Changes to an antibody Fv against a bacterial rhodanese-related sulfurtransferase

The target, a bacterial rhodanese-related sulfurtransferase: MDVLDRIQAWHKAQCERGRDLSLGVKIETLKDAPGWNVHIDLAGTPLSGLTLAPYKEGATDKDWLAYRIREDRFEGVGDPTKLHALLYAFLDLAERTMKEQKRLERK

The starting Fv: VH: QVQLVQSGAEVKKPGSSVKVSCKASGGTFSFYAIHWVRQAPGQGLEWMGGILLAYDPIDYNQRFKGRVTITADESTSTAYMELSSLRSEDTAVYYCARHASYYGFLDYLAYWGQGTLVTVSS VL: DIVMTQTPLSLSVTPGQPASISCRSSQSLLFYDLFSDLHWYLQKPGQSPQLLIYFESNRASGVPDRFSGSGSGTDFTLKISRVEAEDVGVYYCMQGLKSPLTFGQGTKLEIK

The two are predicted to dock like this:
Amino acid sequence: MDVLDRIQAWHKAQCERGRDLSLGVKIETLKDAPGWNVHIDLAGTPLSGLTLAPYKEGATDKDWLAYRIREDRFEGVGDPTKLHALLYAFLDLAERTMKEQKRLERK
Amino acid sequence: QVQLVQSGAEVKKPGSSVKVSCKASGGTFSFYAIHWVRQAPGQGLEWMGGILLAYDPIDYNQRFKGRVTITADESTSTAYMELSSLRSEDTAVYYCARHASYYGFLDYLAYWGQGTLVTVSS
Amino acid sequence: DIVMTQTPLSLSVTPGQPASISCRSSQSLLFYDLFSDLHWYLQKPGQSPQLLIYFESNRASGVPDRFSGSGSGTDFTLKISRVEAEDVGVYYCMQGLKSPLTFGQGTKLEIK
């Protein structure tokens, strides 16, 4: 399934939970460098309260990304080629987290 | 688990060269940067340079201009640092260290070798 | 090169008491407003350096929670809430934002 379909599905599910409409997904270009800035609000979602230590990879100013989770928000940045990678990193984490929560609820 | 094992101590004369090896285990060798840091007796830490085989970027501290050569051999998972035109002030412990992040180069040095003492004396 | 300046260079602490080490960089270490590329290492006597804190405030695996890091883009602090005998050694800050990677001068911590 394409990451665009998956981020749409994730957002739709959070809307169905009756979330504050001011919270959501923000994808924009960086202000001071070529690249992407991805912010995904986690408040009121199954991921609320989750933290993720900063992660950074890439060797050059043309090949890099970084992301973290803090204060109920996923924050990611990356060079112009990294939008897919940033969304994938979030979705993989979110889907694994929600799968584990459903497993615990059956008990 | 990540482990870095360095070659043994060496005694060298001024004007010669030394080549220190660093064998890495734990993960795919070419995906993680290897750096070299030295420490003269009673002194602090000094970064010398690093290599990441997947991109083949090599970066050196300009302080060592032309005297340091860093190489690596993926088939043996071994990095090498060669320092030429040795002087007495090159007497130090030489450490290799590995980056934590997949395809990362800068940032921090997560795993360290045991160090290799190189003594330069006439 | 980014210059890293540590204070104090030497520290004697009574066991059980807090300790604080400062590190200042000559340039901002912020990476795109996400985090500071500032790290702390401990070199115990006779040992290799070991990672203690990465990206300003994140403890490396196995590091006790009595160690904490904080700071801004140029001013950083490592704190030990209760110093123990195993904490003796030399503490180094390091910036990882730009090549060359540069360390502070080191702070030697001793037990009194």

Numbering is sequential along each chain. Binder residues are marked VH or VL, and all others belong to the target. The site spans strand residues Tyr55, Lys56, Glu57, Trp64, Ala66, Arg68, Arg70, Glu75 and Val77, and loop residues Leu30, Asp32, Ala33, Thr51, Ala53, Pro54, Gly58, Ala59 and Asp63.

At the start, CDR-L1 lays hydrophobic side chains over the area around target Trp64, Ala66 and Val77, while CDR-L2 meets Pro54. CDR-H3 runs alongside target Lys56 to Ala59, and CDR-H2 reaches Ala59 and Asp63. Every structure and outcome here is computed, and none comes from an experiment.

1. Does the VH I34Y mutant show enhanced predicted affinity over the starting design? No, it is comparable. Neither isoleucine nor the larger tyrosine makes a lasting contact with the target from this CDR-H1 position, which probably explains the lack of effect. The starting Fv remains the working design, the best so far and the base for the next mutant.

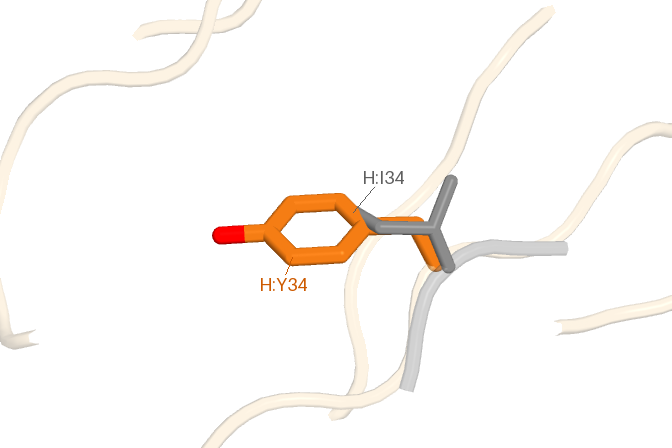
VH I34Y is shown with the old side chain in gray and the new in orange, with no target residue (blue in close-ups) near enough to be drawn. The close-ups each come from a single predicted structure, whose polar contacts are dashed; only those that persist from model to model count as bonds in the text.

2. Is the VL F35L mutant predicted to bind the target more strongly? No, it appears comparable. In CDR-L1, VL Phe35 rests against target Pro54, Lys56 and Ala66. Leucine keeps Pro54 and Lys56 and trades Ala66 for Arg68, suggesting that a hydrophobic side chain can serve here without a ring. The change is not kept.

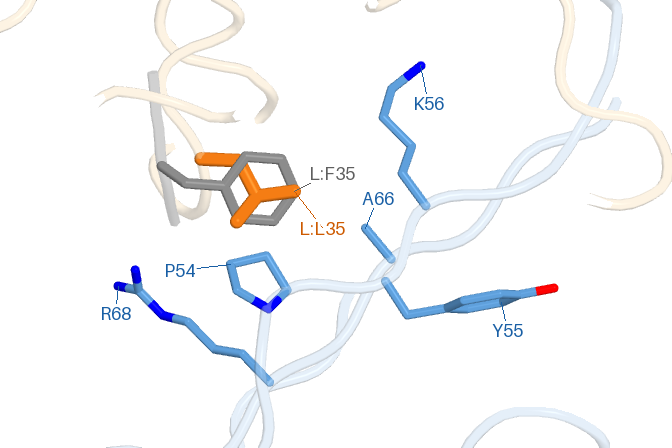
VL F35L is shown with target Pro54, Tyr55, Lys56, Ala66 and Arg68.

3. Is the VL N58F mutant worth pursuing for binding? Yes, it is predicted to bind better. VL Asn58 in CDR-L2 only grazes target Ala53 and Pro54, whereas phenylalanine settles against both. A broad nonpolar ring plausibly covers this patch better than a small polar amide. Elsewhere, VL Asp33 gains a backbone hydrogen bond to target Arg70. This mutant becomes the working design.

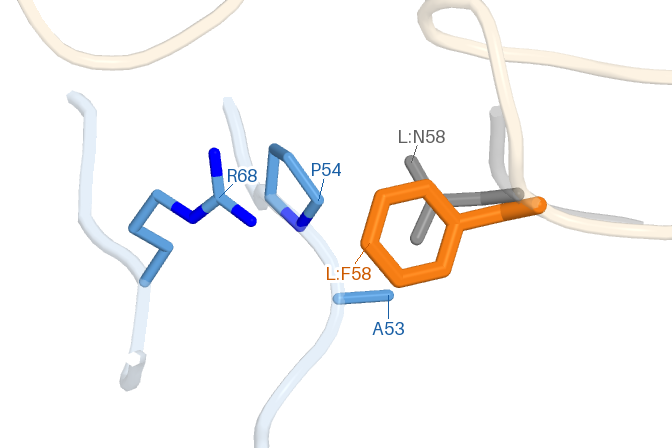
VL N58F is shown with target Ala53, Pro54 and Arg68.

4. Can I order VH Y103I/VL F58M without worrying about losing binding? No, binding is expected to drop. VH Ile103 in CDR-H3 keeps the tyrosine's main-chain hydrogen bond with target Gly58, and VL Met58 still lies on Ala53 and Pro54. Target Lys56 gains polar partners, but VH Tyr55 lets go of target Asp63, and VH Phe105 of Ala59. The contacts give no clear cause, and neither change can be blamed alone. Both are set aside.

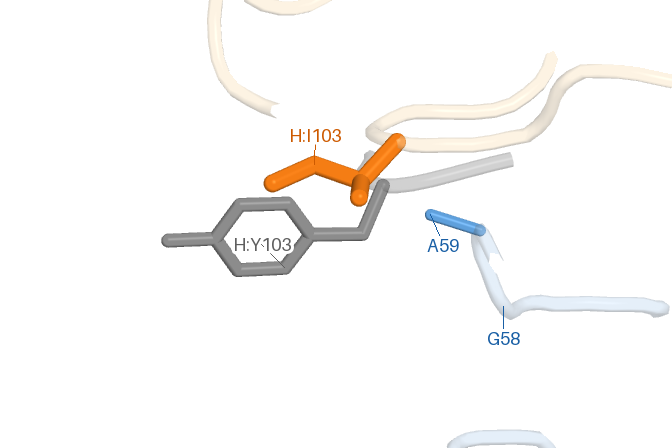
VH Y103I is shown with target Gly58 and Ala59.

5. What does VL L34T/Y54F do to affinity for the target? It lowers predicted affinity sharply. VL Leu34 in CDR-L1 nestles among target Ala66, Arg68, Glu75 and Val77 and makes a backbone hydrogen bond to Arg68, while framework residue VL Tyr54 only brushes Ala53. The mutant cannot be placed reliably on the target, so its contacts are unknown. Short, polar threonine may fill the leucine's place poorly, though either change could contribute. Neither is kept.

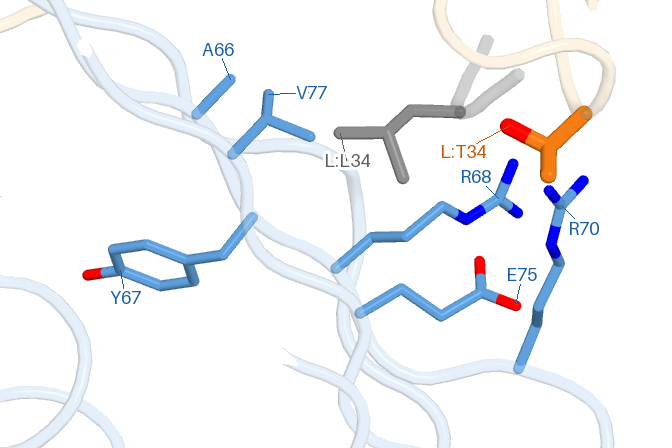
VL L34T is laid onto the working design's pose, with target Ala66, Tyr67, Arg68, Arg70, Glu75 and Val77.

6. Does the VH Y103T/VL L34T mutant show enhanced affinity over the working design? No, its predicted affinity is greatly diminished. Again no trustworthy pose emerges, so the fate of the VH Tyr103 bond to target Gly58 and of the VL Leu34 packing cannot be read. VL L34T is common to this mutant and the previous one, making it the likelier cause, although neither isolates it. The working design stands.

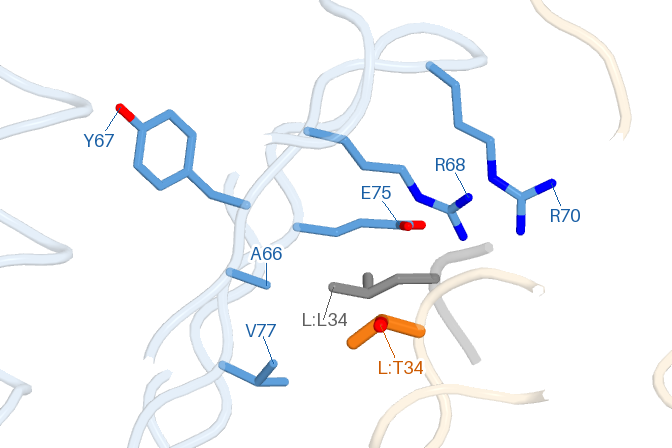
VL L34T is shown with target Ala66, Tyr67, Arg68, Arg70, Glu75 and Val77.

7. Is the VL F55M mutant predicted to bind the target more strongly? No, it appears to bind more weakly. Both side chains reach target Pro54 from CDR-L2, but aromatic rings stack well on proline, and flexible methionine may be a poorer match. Target Lys56 also exchanges VH Asp107 for VL Asp37 and the VH Leu106 backbone, and VH Tyr55 stops leaning on target Asp63. The phenylalanine stays.

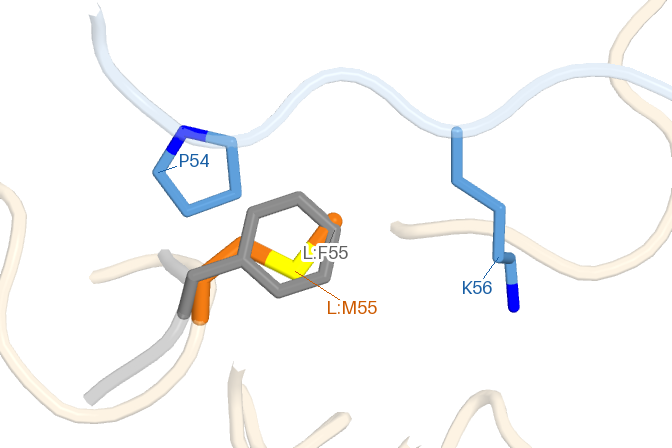
VL F55M is shown with target Pro54 and Lys56.

8. Is the VH D107E mutant worth pursuing? Not for binding, which is predicted to be about unchanged. VH Asp107 in CDR-H3 forms a salt bridge with target Lys56. The longer glutamate still touches the lysine but loses that bridge, while VL Asp37 gains one, which may compensate. Other contacts shift as well, including VH losses at target Ala59 and Asp63. The change is not carried forward.

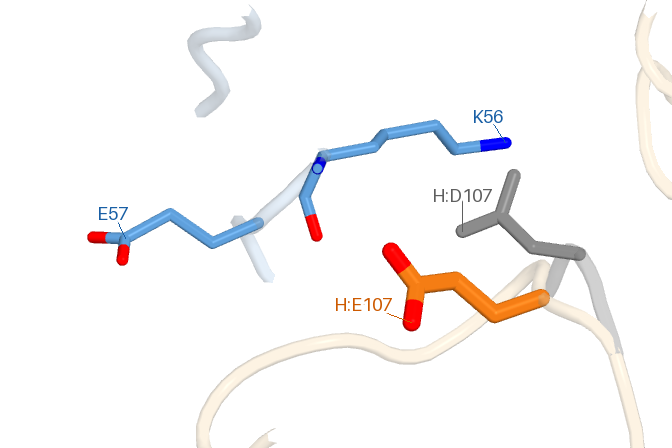
VH D107E is shown with target Lys56 and Glu57.

9. Can I order VH Y103F without worrying about losing binding? Yes, binding is expected to hold steady. Tyrosine and phenylalanine make the same backbone-to-backbone hydrogen bond with target Gly58. That bond does not involve the tyrosine hydroxyl, which therefore seems dispensable. With nothing gained, the working design keeps VH Tyr103.

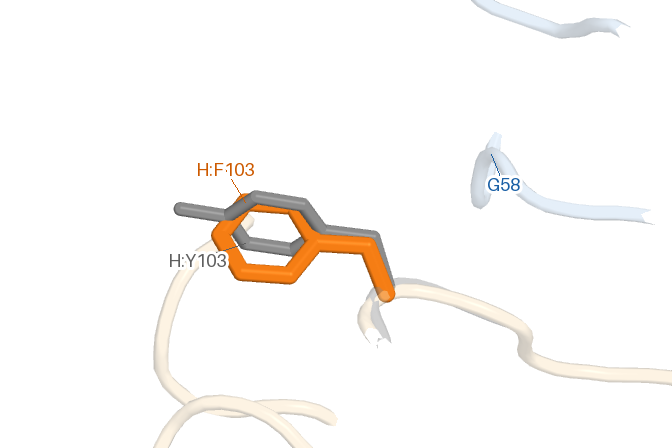
VH Y103F is shown with target Gly58.

10. What does VH S101K do to affinity for the target? It raises predicted affinity. VH Ser101 in CDR-H3 scarcely reaches target Tyr55 and Lys56, whereas lysine lies against Tyr55, probably helped by its long hydrocarbon stem. VH Tyr103 now meets target Glu57, VH Leu106 gains a backbone hydrogen bond to Lys56, and VL Leu34 touches Tyr67. These gains apparently outweigh losing the VH Asp107 salt bridge and the packing of VH Tyr55 on target Asp63. The change joins VL N58F in the working design.

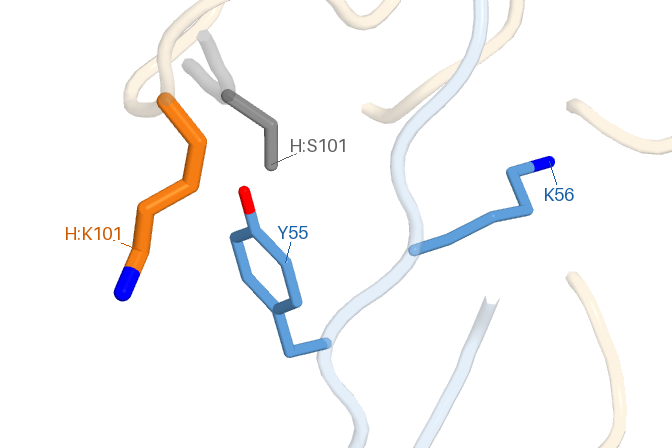
VH S101K is shown with target Tyr55 and Lys56.

11. Does the VL F58N mutant show enhanced affinity over the working design? No, its computed affinity is much diminished. Restoring asparagine reduces the packing on target Ala53 and Pro54 to a glancing touch, and the VL Asp33 backbone bond to target Arg70 disappears. This mirrors mutant 3 and indicates that the ring still matters with VH Lys101 present. VL Phe58 is retained.

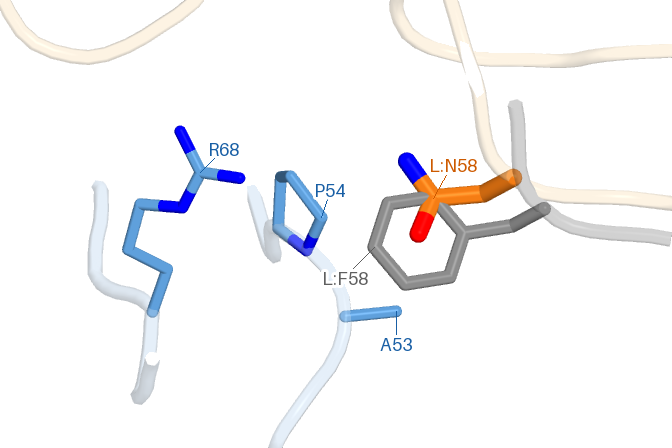
VL F58N is shown with target Ala53, Pro54 and Arg68.

12. Is the VL F55I mutant predicted to bind the target more strongly? No, it appears to bind far more weakly. VL Phe55 sits on target Pro54, and with isoleucine there is no dependable model of the complex to compare. Isoleucine is hydrophobic too, so the loss may reflect shape: it branches near the backbone and offers no flat face. The change is dropped.

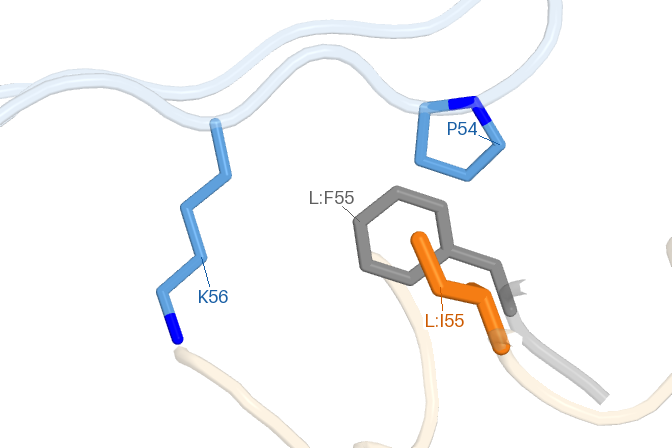
VL F55I is shown with target Pro54 and Lys56.

13. Is the VL F55V mutant worth pursuing for binding? No, it is predicted to bind far worse. Valine is branched like isoleucine and shorter still, and its pose is also too uncertain to show what becomes of the contact with target Pro54. Methionine, isoleucine and valine all fall short, which suggests that the position needs the ring's reach and flatness. VL Phe55 stays.

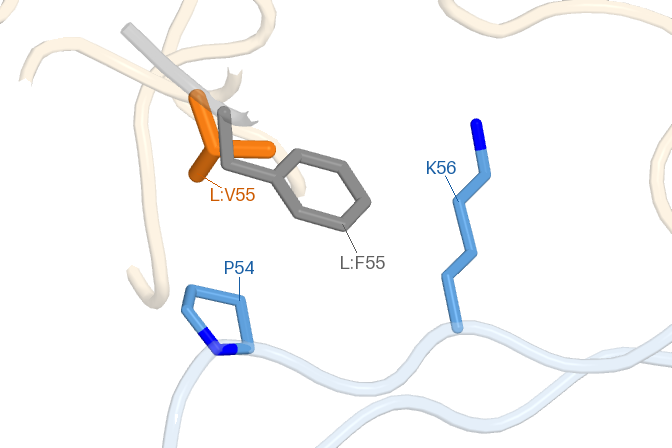
VL F55V is shown with target Pro54 and Lys56.

14. Can I order VL Y32F/D37Q without worrying about losing binding? No, binding is expected to drop steeply. In CDR-L1, VL Phe32 keeps the tyrosine's contacts with target Leu30, Ala33, Trp64 and Val77. VL Asp37, however, forms a salt bridge with target Lys56 in the working design, and neutral glutamine hardly reaches that lysine. VL Gly96 also loses its backbone bond to Lys56, and CDR-H3 loses packing on target Tyr55 and Glu57. The missing charge is a plausible cause, but the missing hydroxyl may contribute. Neither change is kept.

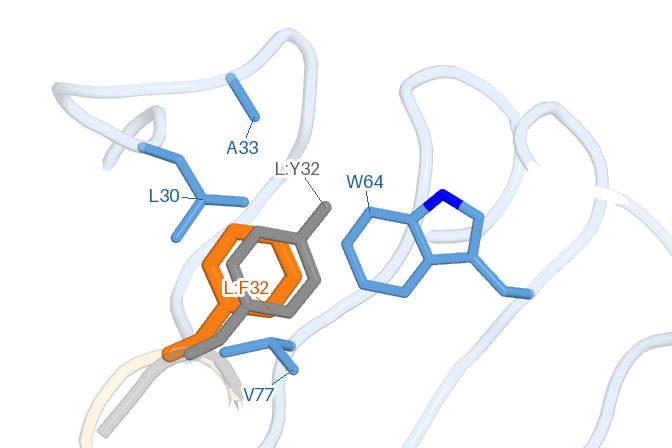
VL Y32F is shown with target Leu30, Ala33, Trp64 and Val77.

15. What does VH P57V/VL S57D do to affinity for the target? It raises modelled affinity. Neither original residue touches the target consistently. Now VH Val57 in CDR-H2 makes a nonpolar contact with target Ala59, and VL Asp57 in CDR-L2 forms a salt bridge with Arg70. Either or both could supply the gain. Meanwhile VL Asp33 loses its backbone bond to Arg70 and sits near the like-charged target Asp32, and VL Leu34 shifts from Ala66 and Tyr67 to Val77. Both changes enter the working design.

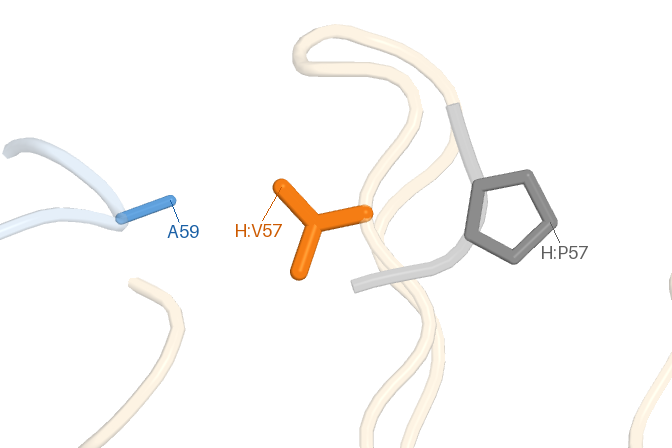
VH P57V is shown with target Ala59.

16. Does the VH L106Q mutant show enhanced affinity over the working design? No, its predicted affinity is diminished. Glutamine keeps the leucine's backbone hydrogen bond from CDR-H3 to target Lys56, and VL Asp33 no longer lies close to target Asp32, so the contacts do not explain the drop. Leucine may help support the loop's shape, and it stays.

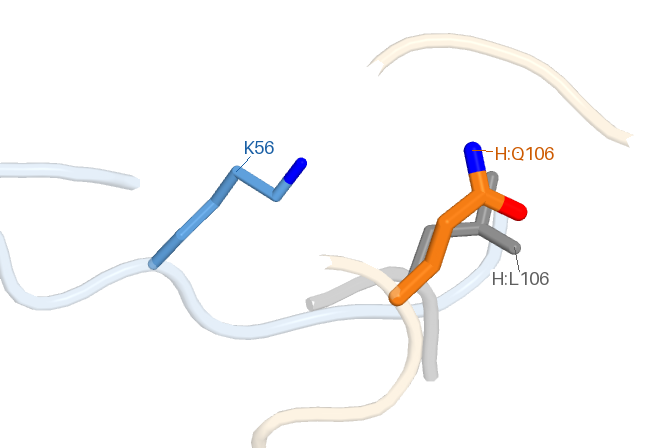
VH L106Q is shown with target Lys56.

17. Is the VL D37V mutant predicted to bind the target more strongly? No, it appears to bind more weakly. VL Asp37 rests against target Lys56 and pairs with its charge, whereas valine only skims it. The VL Gly96 backbone bond to Lys56 also goes, as in mutant 14. This change is made alone, which strengthens the inference that an acidic side chain suits the position. It is not kept.

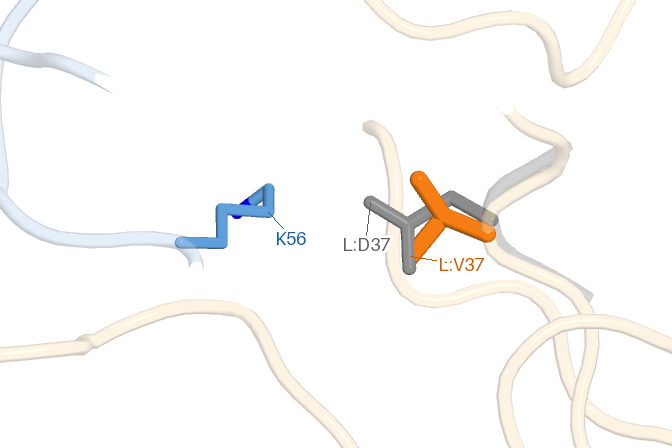
VL D37V is shown with target Lys56.

The best design overall is mutant 15, which carries VH P57V/S101K and VL S57D/N58F. It is predicted to bind far better than the start, and its interface is modelled with confidence.

Its sequence: VH: QVQLVQSGAEVKKPGSSVKVSCKASGGTFSFYAIHWVRQAPGQGLEWMGGILLAYDVIDYNQRFKGRVTITADESTSTAYMELSSLRSEDTAVYYCARHAKYYGFLDYLAYWGQGTLVTVSS VL: DIVMTQTPLSLSVTPGQPASISCRSSQSLLFYDLFSDLHWYLQKPGQSPQLLIYFEDFRASGVPDRFSGSGSGTDFTLKISRVEAEDVGVYYCMQGLKSPLTFGQGTKLEIK

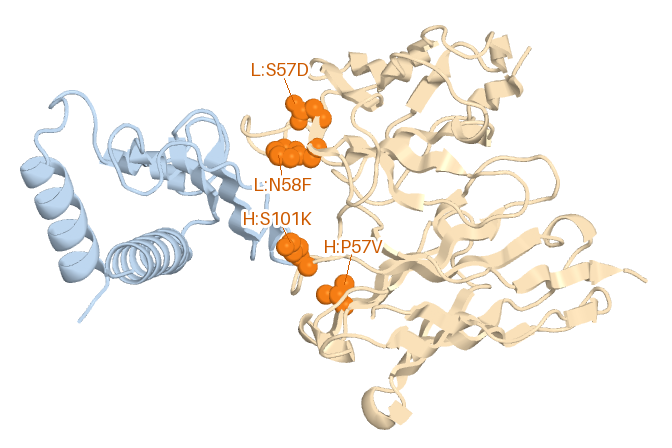
The whole final complex is shown with the target in pale blue, the binder in pale orange and the side chains that differ from the start as orange spheres.

The predictions favor aromatic rings over target Ala53 and Pro54, supplied by VL Phe55 and VL Phe58. They also favor surrounding target Lys56 with an acid at VL Asp37 and backbone hydrogen bonds from VL Gly96 and VH Leu106. Hydrophobic CDR-L1 residues, VL Phe31, Tyr32, Leu34 and Phe35, cover the area around target Trp64, Ala66 and Val77. The long side chain of VH Lys101 reaches target Tyr55. A small nonpolar VH Val57 by target Ala59 and an acidic VL Asp57 by target Arg70 are favored as a pair.

The predictions leave some room at VH Ile34, VH Tyr103, VH Asp107 and VL Phe35, where the single changes tried make little difference. They argue against replacing the CDR-L2 rings with nonaromatic side chains, removing the charge of VL Asp37, putting polar glutamine in place of VH Leu106 and, less certainly, shortening VL Leu34 to threonine.